# Mutating an antibody Fv against a helix-turn-helix protein

The target was the helix-turn-helix type 11 domain-containing protein from Hominifimenecus microfluidus.

Target sequence: MIDKDILKHIPYGRKNAKSRFAIAAEIGITERAFRSAIERLNKSGEILVIADQKAGGYFIPKLPEDRAYKEAYLRQGWSRVKEESKKLRAMAPERYAKKSKEVPGQLTLDLEGGANG

Starting Fv, numbered sequentially along each chain: VH: EVQLVESGGDLVKPGGSLKLSCAASGFTFSSYIMSWVRQTPDKRLEWVATISSSGSNKYYPDTVKGRFTISRDNAKNTLYLQMSSLKSEDTAMYYCTRLGMWRPDAEDDRDYWGQGTSVTVSS VL: NIMMTQSPSSLAVSAGEKVTMNCKSSQSLFDDYDNINLLAWYQQKPGQSPKLLIYWASTRASGVPDRFTGSGSGTDFTLTISSVQTEDLAVYYCHQLGSFLLLTFGGGTKLEIK

Predicted structure:
Amino acid sequence: MIDKDILKHIPYGRKNAKSRFAIAAEIGITERAFRSAIERLNKSGEILVIADQKAGGYFIPKLPEDRAYKEAYLRQGWSRVKEESKKLRAMAPERYAKKSKEVPGQLTLDLEGGANG
Amino acid sequence: EVQLVESGGDLVKPGGSLKLSCAASGFTFSSYIMSWVRQTPDKRLEWVATISSSGSNKYYPDTVKGRFTISRDNAKNTLYLQMSSLKSEDTAMYYCTRLGMWRPDAEDDRDYWGQGTSVTVSS
Amino acid sequence: NIMMTQSPSSLAVSAGEKVTMNCKSSQSLFDDYDNINLLAWYQQKPGQSPKLLIYWASTRASGVPDRFTGSGSGTDFTLTISSVQTEDLAVYYCHQLGSFLLLTFGGGTKLEIK
């Protein structure tokens, strides 16, 4: 319910980005509720909402204009996943002993110009 | 080209009421969050109220909550502040504002302030 | 409730001199969700309404000369004017943008030109 209402107020295209405070004030929710809703929307895999301070806040990328920003955002996200995976493997090497192939699935998205890790 | 013109300031007695108006031009008024900010005689600036672009959501500090009501008429491009139960502490210059932190687009990061309308609450 | 304290309350300098003024908040203004500091600086010249100079602690608003620099993080913030001009005669206010729509202003620093 609240997630679909929030989606209606998220600008389409980077040039139209708004701060989370402006979007939350328009809807009448707390900024904490806004934060939680964005996380749920992005985890759904159906909509990508980008936060970019240099753009002025939050937006849904407009293709093709925002393709580079979308790809950079996803690349940064996958870099953080790779670093966290390395930490877990180092903490329990017996449990995560070297595998001959990478784990299949969502953890190794093939980004444009990027390499799988 | 953005213009905000306040009116309605007056001398009133404590306990009185007053309604301020702000005529907006030079931008699509209905797309913007609007605020009132006041400046007291000692030159302190105080936030007074904020209203969402549709008018559906309104925000106030505790100092005025329950006494002041912000409203807007998007068809007339006009912002309002209804003040009641006025106190001497409400004496100030009242500014109509479009603050850049609430901007609907990233290309215009400016604040816009009117010239202000003066309210004096004195017995 | 966040309290904003500005110092000094006033100062006087000669044109061309560097000016530094400070703003301190009672709580951190760093927003770790968007990695910004929720602080702005305003200039109010005599007889005029306030004008935004700096937002998010260090970003100059459009049209603001580059002699104005905002810096600091957390609870301590500084506005610097690298070479003061006669038209910079004003009161300067910091204000916190609030993590939830609460806006508070500092008491101001009055800049005078000798």
């Amino acid at each position: 319910m609240i997630d679909k209402d929030i989606l209606k107020h998220i600008p389409y295209g980077r040039k139209n980005a708004k701060s989370r405070f402006a979007i939350a004030a328009e809807i009448g929710i707390t900024e904490r509720a806004f934060r939680s809703a964005i996380e749920r929307l992005n985890k759904s895999g159906e909509i990508l909402v980008i936060a970019d301070q240099k753009a002025g806040g939050y937006f849904i990328p407009k293709l093709p204009e925002d393709r580079a920003y979308k790809e950079a955002y996803l690349r940064q996200g996958w870099s953080r996943v790779k670093e966290e995976s390395k930490k877990l493997r180092a903490m329990a090497p017996e449990r995560y002993a070297k595998k001959s192939k990478e784990v299949p699935g969502q953890l190794t998205l093939d980004l444009e110009g990027g390499a799988n890790g | 080209e953005v213009q905000l013109v306040e009116s309605g300031g007056d001398l009133v007695k404590p306990g009185g009421s007053l309604k301020l108006s702000c005529a907006a031009s030079g931008f699509t008024f209905s797309s913007y969050i609007m605020s009132w900010v006041r400046q007291t005689p000692d030159k302190r600036l105080e936030w007074v109220a904020t209203i969402s672009s549709s008018g559906s959501n309104k925000y106030y500090p505790d100092t005025v909550k329950g006494r002041f009501t912000i409203s807007r008429d998007n068809a007339k491009n006009t912002l309002y502040l209804q003040m009641s139960s006025l106190k001497s502490e409400d004496t100030a210059m009242y500014y109509c504002t479009r603050l850049g932190m609430w901007r609907p687009d990233a290309e215009d990061d400016r604040d816009y302030w009117g010239q202000g309308t003066s309210v004096t609450v004195s017995s | 409730n966040i309290m904003m304290t500005q110092s000094p309350s006033s100062l006087a300098v000669s044109a061309g001199e560097k000016v530094t003024m400070n703003c301190k908040s009672s709580q951190s203004l760093f927003d770790d969700y968007d990695n910004i500091n929720l602080l702005a600086w305003y200039q109010q010249k005599p007889g005029q309404s306030p004008k935004l100079l700096i937002y998010w602690a260090s970003t100059r608003a459009s049209g603001v000369p580059d002699r104005f620099t905002g810096s600091g993080s957390g609870t301590d913030f500084t506005l610097t004017i690298s070479s003061v001009q006669t038209e910079d005669l004003a009161v300067y206010y910091c204000h916190q943008l609030g993590s939830f729509l609460l806006l508070t202003f500092g008491g101001g620093t009055k800049l005078e030109i000798k």

Every structure and binding effect here was predicted by computer, not measured.

## Mutant 1

Light-chain Leu38 to Ile was predicted to be harmless. Both isomers packed against target Phe21, suggesting that this aromatic ring accepted either hydrophobic shape. The parent sequence kept Leu38.

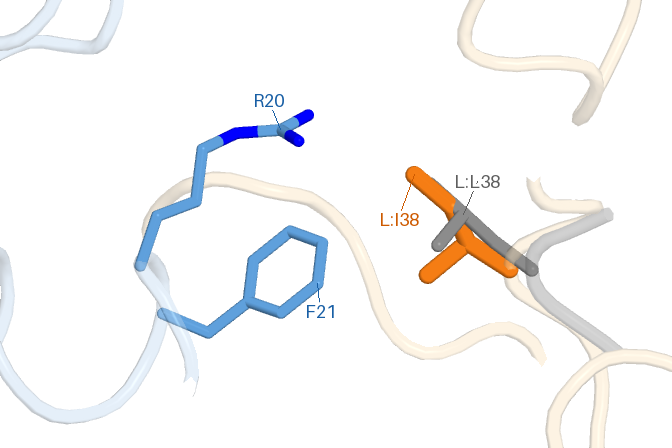
Light-chain Leu38 to Ile near target Arg20 and Phe21, with the old side chain gray, the new one orange and target residues blue. Each close-up shows one of several predicted models, with close polar atoms joined by dashes; some don't hold up in repeat predictions, and the text doesn't count them.

## Mutant 2

Heavy-chain Asn57 to Ser, with light-chain Asp34 to Asn and Leu101 to Ile, gave a large predicted loss. The mutant could not be placed reliably. Asn57 had hydrogen-bonded to the backbone of target Glu26, and Asp34 had formed a salt bridge with target Arg20, which neutral asparagine cannot do.

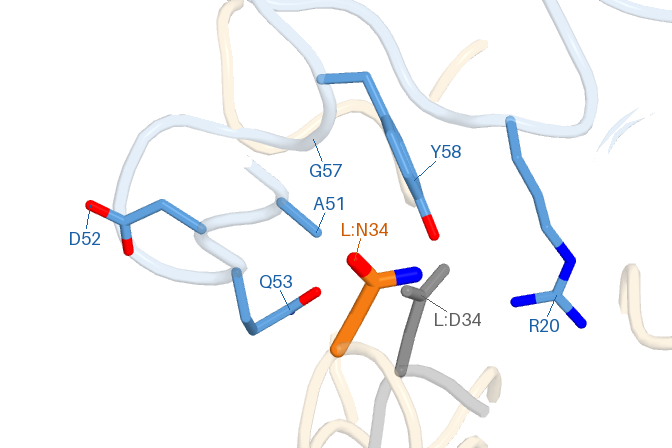
Light-chain Asp34 to Asn, overlaid on the parent pose, near target Arg20 and Tyr58.

## Mutant 3

With heavy-chain Asn57 to Arg, Met101 to Leu and Arg103 to Thr, predicted affinity fell. No dependable complex emerged. Long, charged arginine may have been a poor substitute for Asn57 at the backbone of target Glu26, but the three effects could not be separated.

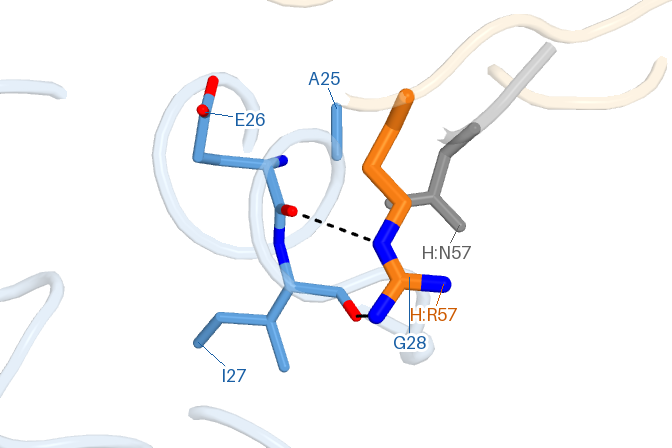
Heavy-chain Asn57 to Arg near target Ala25 and Glu26.

## Mutant 4

Heavy-chain Tyr59 to Phe, plus light-chain Asp31 to Glu and Tyr33 to Gln, was predicted to be very harmful. The binding geometry became uncertain. Phenylalanine lacked the hydroxyl that Tyr59 had offered the backbone of target Ala25. The other mutations lengthened an acid paired with target Arg20 and removed a ring lying against target Arg20, Arg35 and Tyr58.

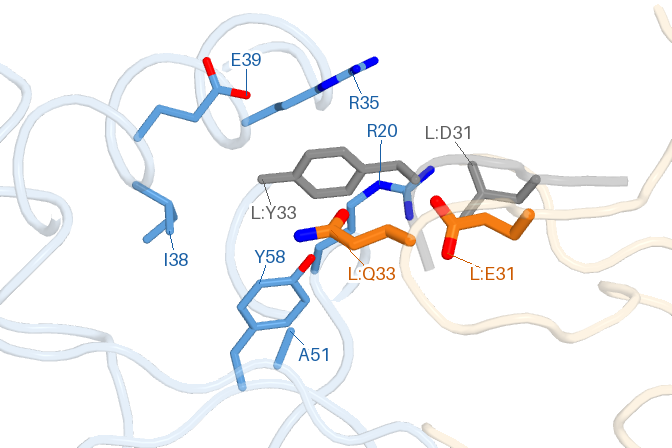
Light-chain Tyr33 to Gln and Asp31 to Glu, overlaid on the parent pose, near target Arg20, Arg35 and Tyr58.

## Mutant 5

For heavy-chain Ser53 to Thr and Arg103 to Pro, with light-chain Ser99 to Asn, the predicted effect was strongly negative. Only Ser53 had been well engaged, hydrogen-bonding to target Glu26. Branching there, or proline's constraint on its loop, might have interfered, though no trustworthy structure showed this.

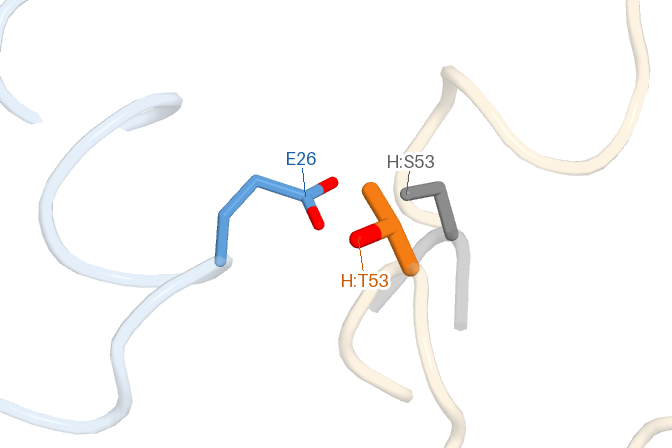
Heavy-chain Ser53 to Thr, overlaid on the parent pose, beside target Glu26.

## Mutant 6

Heavy-chain Ser52 to Asp, Arg103 to Met and Ala106 to Lys brought a predicted loss. The model settled on no clear arrangement. Ser52 had rested against target Glu26, so an acid there risked repulsion. Ala106 had bonded to target Lys15 backbone to backbone, which lysine could in principle also do.

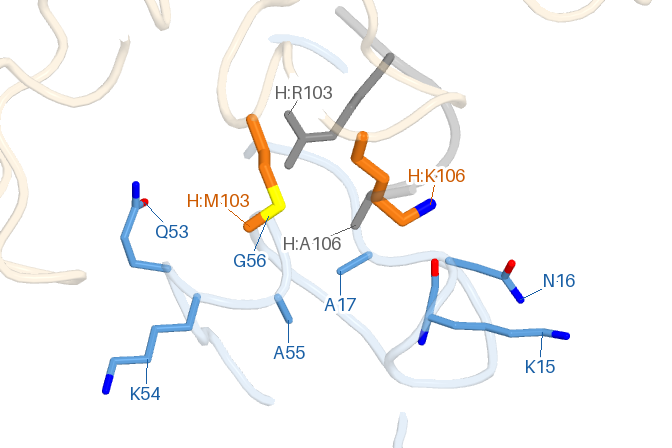
Heavy-chain Ala106 to Lys and Arg103 to Met, overlaid on the parent pose, near target Lys15, Ala55 and Gly56.

## Mutant 7

After heavy-chain Ile33 to Lys, Tyr59 to Val and Pro104 to Tyr, predicted affinity fell sharply. The docking was unreliable. Lysine put a charge where Ile33 had packed against target Ala22 and Glu26, and valine lacked Tyr59's reach and hydroxyl for target Ala25. Either could have contributed.

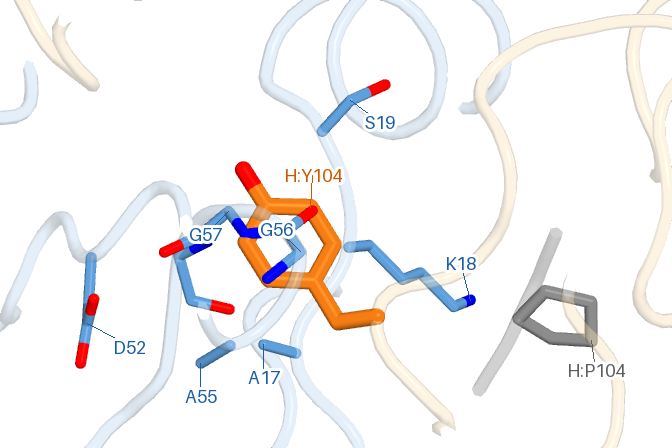
Heavy-chain Pro104 to Tyr, overlaid on the parent pose, near target Ala17 and Lys18.

## Mutant 8

Heavy-chain Ser53 to Tyr, with light-chain Phe100 to Tyr and Leu101 to Pro, gave a large predicted gain. The Fv shifted on the target. Tyr53 gave up serine's side-chain hydrogen bond to target Glu26, kept the backbone one, and packed against target Lys18 and Glu26. Light-chain residue 100 moved from target Thr30 to Phe21, while Pro101 settled against target Ala25, which leucine had only grazed.

Heavy-chain Ser52 and Ser54 gained hydrogen bonds to target Glu26, and Ser31 gained one to target Lys18. Some contacts disappeared, including that of heavy-chain Met101 with the target Ser19 through a backbone hydrogen bond. The new fit probably outweighed these losses, though no single mutation could be credited. This became the parent sequence.

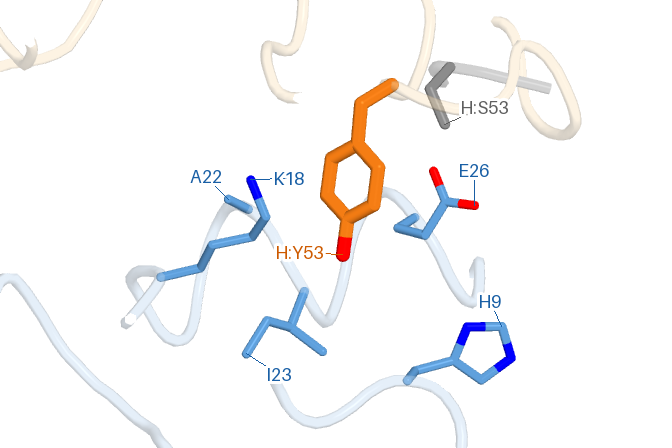
Heavy-chain Ser53 to Tyr near target Lys18, Ala22 and Glu26.

## Mutant 9

Heavy-chain Ser52 to Tyr, with light-chain Leu38 to Asn and Leu97 to Tyr, had a strongly negative predicted effect. No convincing pose was found. Tyrosine may have crowded the spot where Ser52 bonded to target Glu26, and asparagine offered target Phe21 a polar neighbor instead of a hydrophobic one.

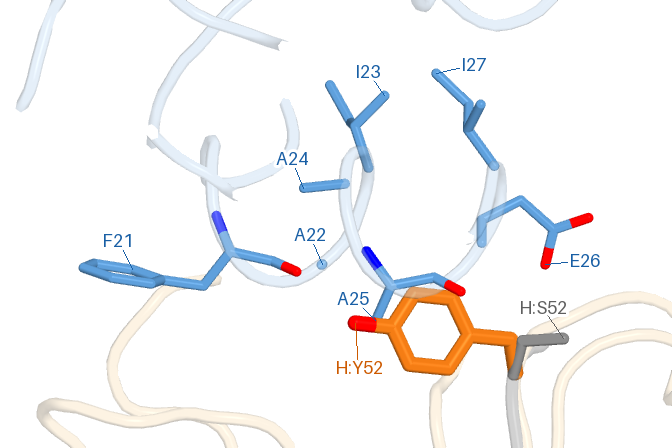
Heavy-chain Ser52 to Tyr, overlaid on the parent pose, near target Ala25 and Glu26.

## Mutant 10

Heavy-chain Ser56 to Asn and Arg103 to Ile, with light-chain Asp34 to Asn, were together predicted to be very harmful. The complex was poorly defined. In the parent sequence, Ser56 and Arg103 had hydrogen-bonded to the backbones of target Glu26 and Ala55, respectively. Isoleucine's side chain could not do so, and the acid facing target Arg20 was again neutralized.

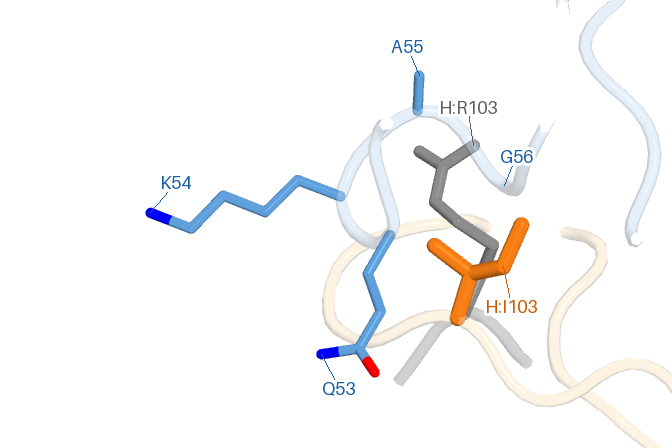
Heavy-chain Arg103 to Ile, overlaid on the parent pose, near target Ala55 and Gly56.

## Mutant 11

Combining heavy-chain Arg103 to Val with light-chain Tyr33 to Gln and Asp34 to Glu made predicted affinity fall steeply. Valine lost the hold on target Ala55 and Gly56. Gln33 kept contact with target Arg35 and Tyr58 but left Arg20. Glu34 lost the salt bridge to target Arg20 despite its charge, suggesting that length mattered too. New bonds elsewhere did not compensate.

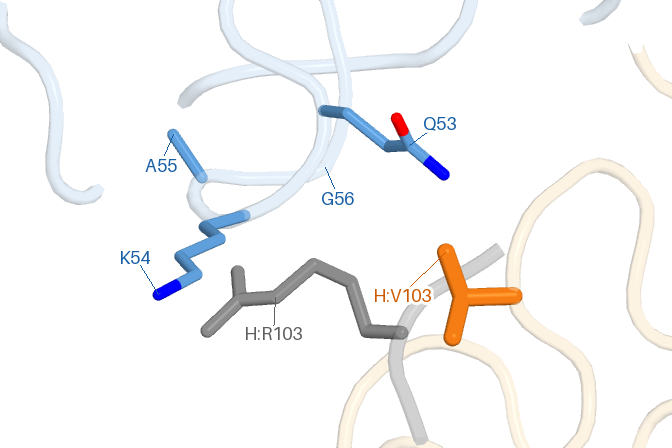
Heavy-chain Arg103 to Val near target Gln53, Ala55 and Gly56.

## Mutant 12

Heavy-chain Ser31 to Asp, with light-chain Asp34 to Ser and Tyr100 to Phe, produced a large predicted loss. Asp31 added a salt bridge to target Lys18, and Phe100 still packed against target Phe21. Ser34, however, lost the bridge to target Arg20, making it the likeliest cause.

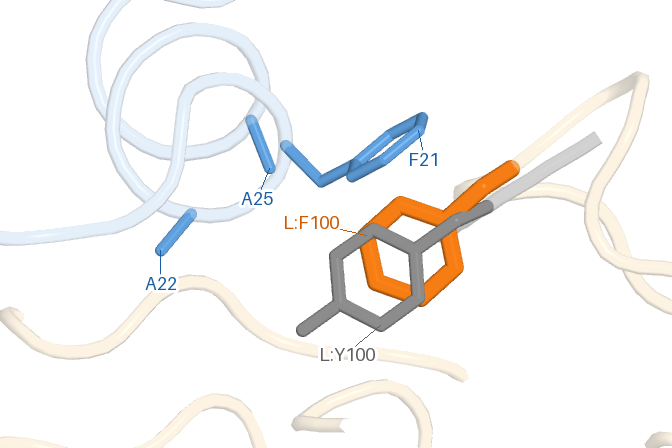
Light-chain Tyr100 to Phe near target Phe21 and Ala25.

## Mutant 13

With heavy-chain Ile33 to Val and Pro104 to Lys, plus light-chain Tyr33 to Glu, predicted affinity rose. Valine preserved the packing against target Ala22, and Lys104 brushed target Lys54 to Gly56. Glu33 kept tyrosine's hydrogen bond to target Tyr58 and added salt bridges to target Arg20 and Arg35, which glutamine could not offer. That charge pairing plausibly helped, although it was not isolated.

Light-chain Asp32 also paired with target Arg35, and heavy-chain Ser56 gained a second hydrogen bond to target Glu26. All three mutations entered the parent sequence.

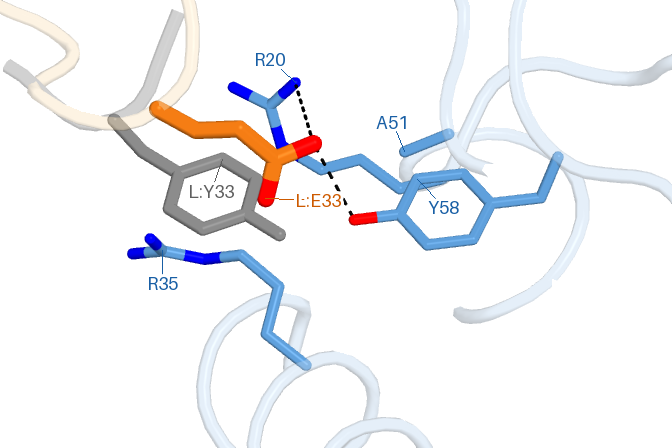
Light-chain Tyr33 to Glu near target Arg20, Arg35 and Tyr58.

## Mutant 14

Heavy-chain Ser31 to Arg was predicted to be neutral. A backbone hydrogen bond to target Lys18 gave way to packing and a hydrogen bond at target Asn16, while the new positive charge lay near Lys18. These effects may have canceled, and Ser31 was retained.

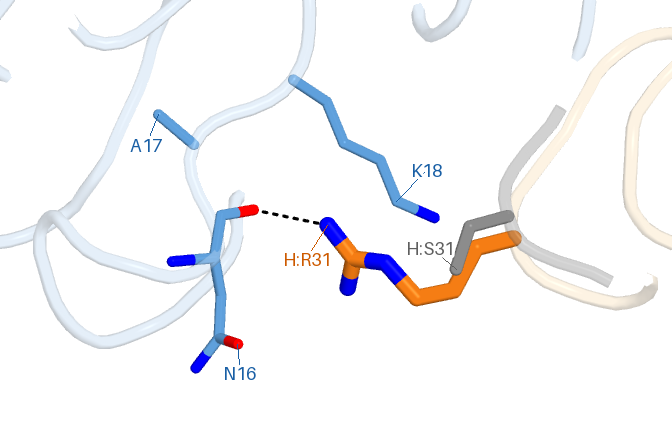
Heavy-chain Ser31 to Arg near target Asn16 and Lys18.

## Mutant 15

For heavy-chain Ser56 to Trp and Lys104 to Ile, with light-chain Trp56 to His, the predicted loss was large. The Fv's placement became doubtful. Bulky tryptophan probably could not reproduce serine's bonds to target Glu26, and histidine offered target Gln53 a smaller ring to pack against.

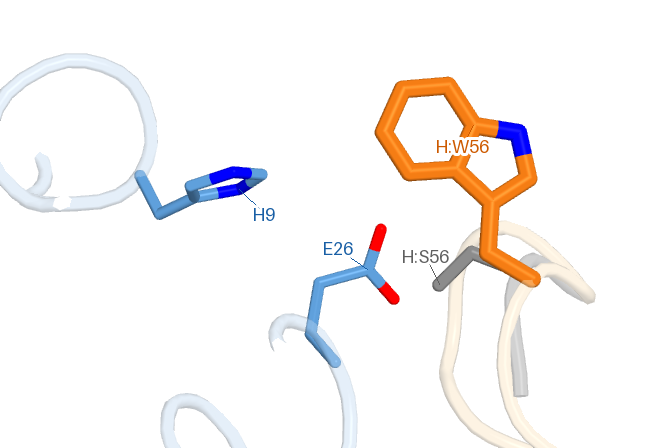
Heavy-chain Ser56 to Trp, overlaid on the parent pose, near target His9 and Glu26.

## Mutant 16

Heavy-chain Met101 to Gln was predicted to be helpful. Methionine had only skimmed target Ser19 and Ala22, and glutamine made no lasting contact, so the benefit seemed indirect. In the same loop, Arg103 gained a hydrogen bond to the backbone of target Ala17, and Lys104 bonded backbone to backbone with target Lys54. An unfavorable approach between light-chain Asp31 and target Glu31 also disappeared. Gln101 joined the parent sequence.

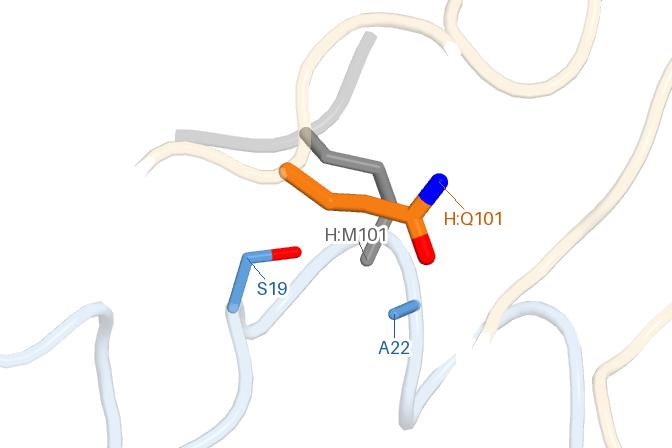
Heavy-chain Met101 to Gln near target Ser19 and Ala22.

## Mutant 17

Heavy-chain Ser56 to Lys, with light-chain Asp32 to Met and Leu97 to Phe, had a negative predicted effect. Despite its complementary charge, Lys56 lost both hydrogen bonds to target Glu26. Met32 gave up the salt bridge to target Arg35, and neighboring Glu33 lost its bonds to target Arg20 and Tyr58. Phe97, like leucine, hardly reached target Phe21.

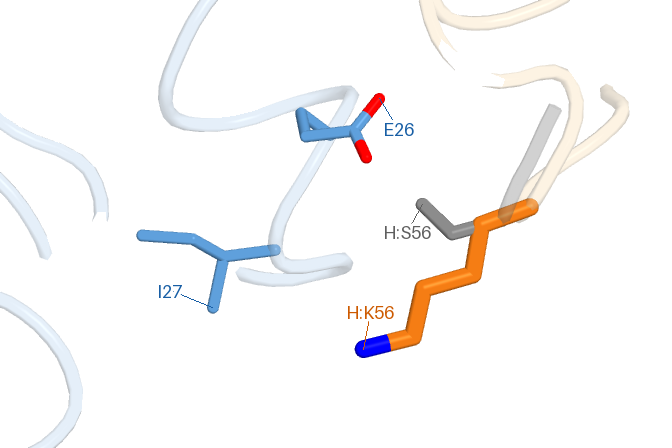
Heavy-chain Ser56 to Lys near target Glu26 and Ile27.

## What the predictions favored

Mutant 16 was the best design, with a confidently modelled interface and a large predicted gain over the start. It carried heavy-chain Val33, Tyr53, Gln101 and Lys104, and light-chain Glu33, Tyr100 and Pro101.

Final sequence: VH: EVQLVESGGDLVKPGGSLKLSCAASGFTFSSYVMSWVRQTPDKRLEWVATISYSGSNKYYPDTVKGRFTISRDNAKNTLYLQMSSLKSEDTAMYYCTRLGQWRKDAEDDRDYWGQGTSVTVSS VL: NIMMTQSPSSLAVSAGEKVTMNCKSSQSLFDDEDNINLLAWYQQKPGQSPKLLIYWASTRASGVPDRFTGSGSGTDFTLTISSVQTEDLAVYYCHQLGSYPLLTFGGGTKLEIK

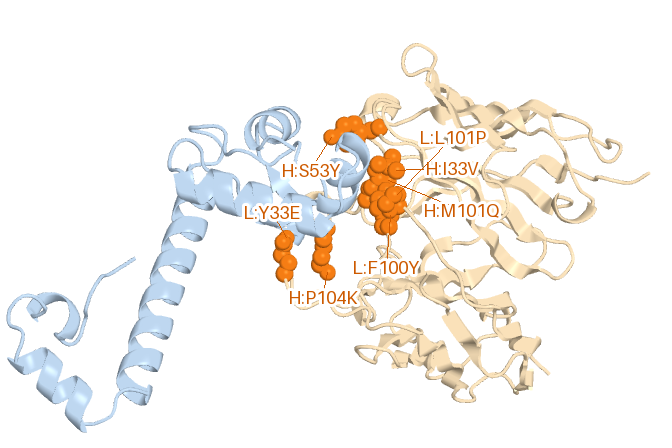
The final complex, with the target pale blue, the binder pale orange and side chains that differ from the start as orange spheres.

The predictions favored acids at light-chain positions 31 to 34, facing target Arg20 and Arg35, with glutamate at 33 and aspartate at 34. Around target Ala25 and Glu26, they favored small hydrogen-bonding residues at heavy-chain 52, 54, 56 and 57, flanked by Tyr53 and Tyr59.

Packing came from leucine or isoleucine at light-chain 38 and an aromatic ring at 100 against target Phe21, light-chain Pro101 against Ala25, light-chain Trp56 against Gln53, and heavy-chain Val33 against Ala22. Heavy-chain Arg103 and Lys104 bonded to the target backbone, apparently helped by Gln101, while Asp105 paired with target Arg14.

The changes to avoid were replacing light-chain Asp34 or heavy-chain Arg103, removing the hydroxyl of heavy-chain Tyr59, and enlarging heavy-chain Ser52 or Ser56. Each always accompanied a predicted loss, although none was tested alone.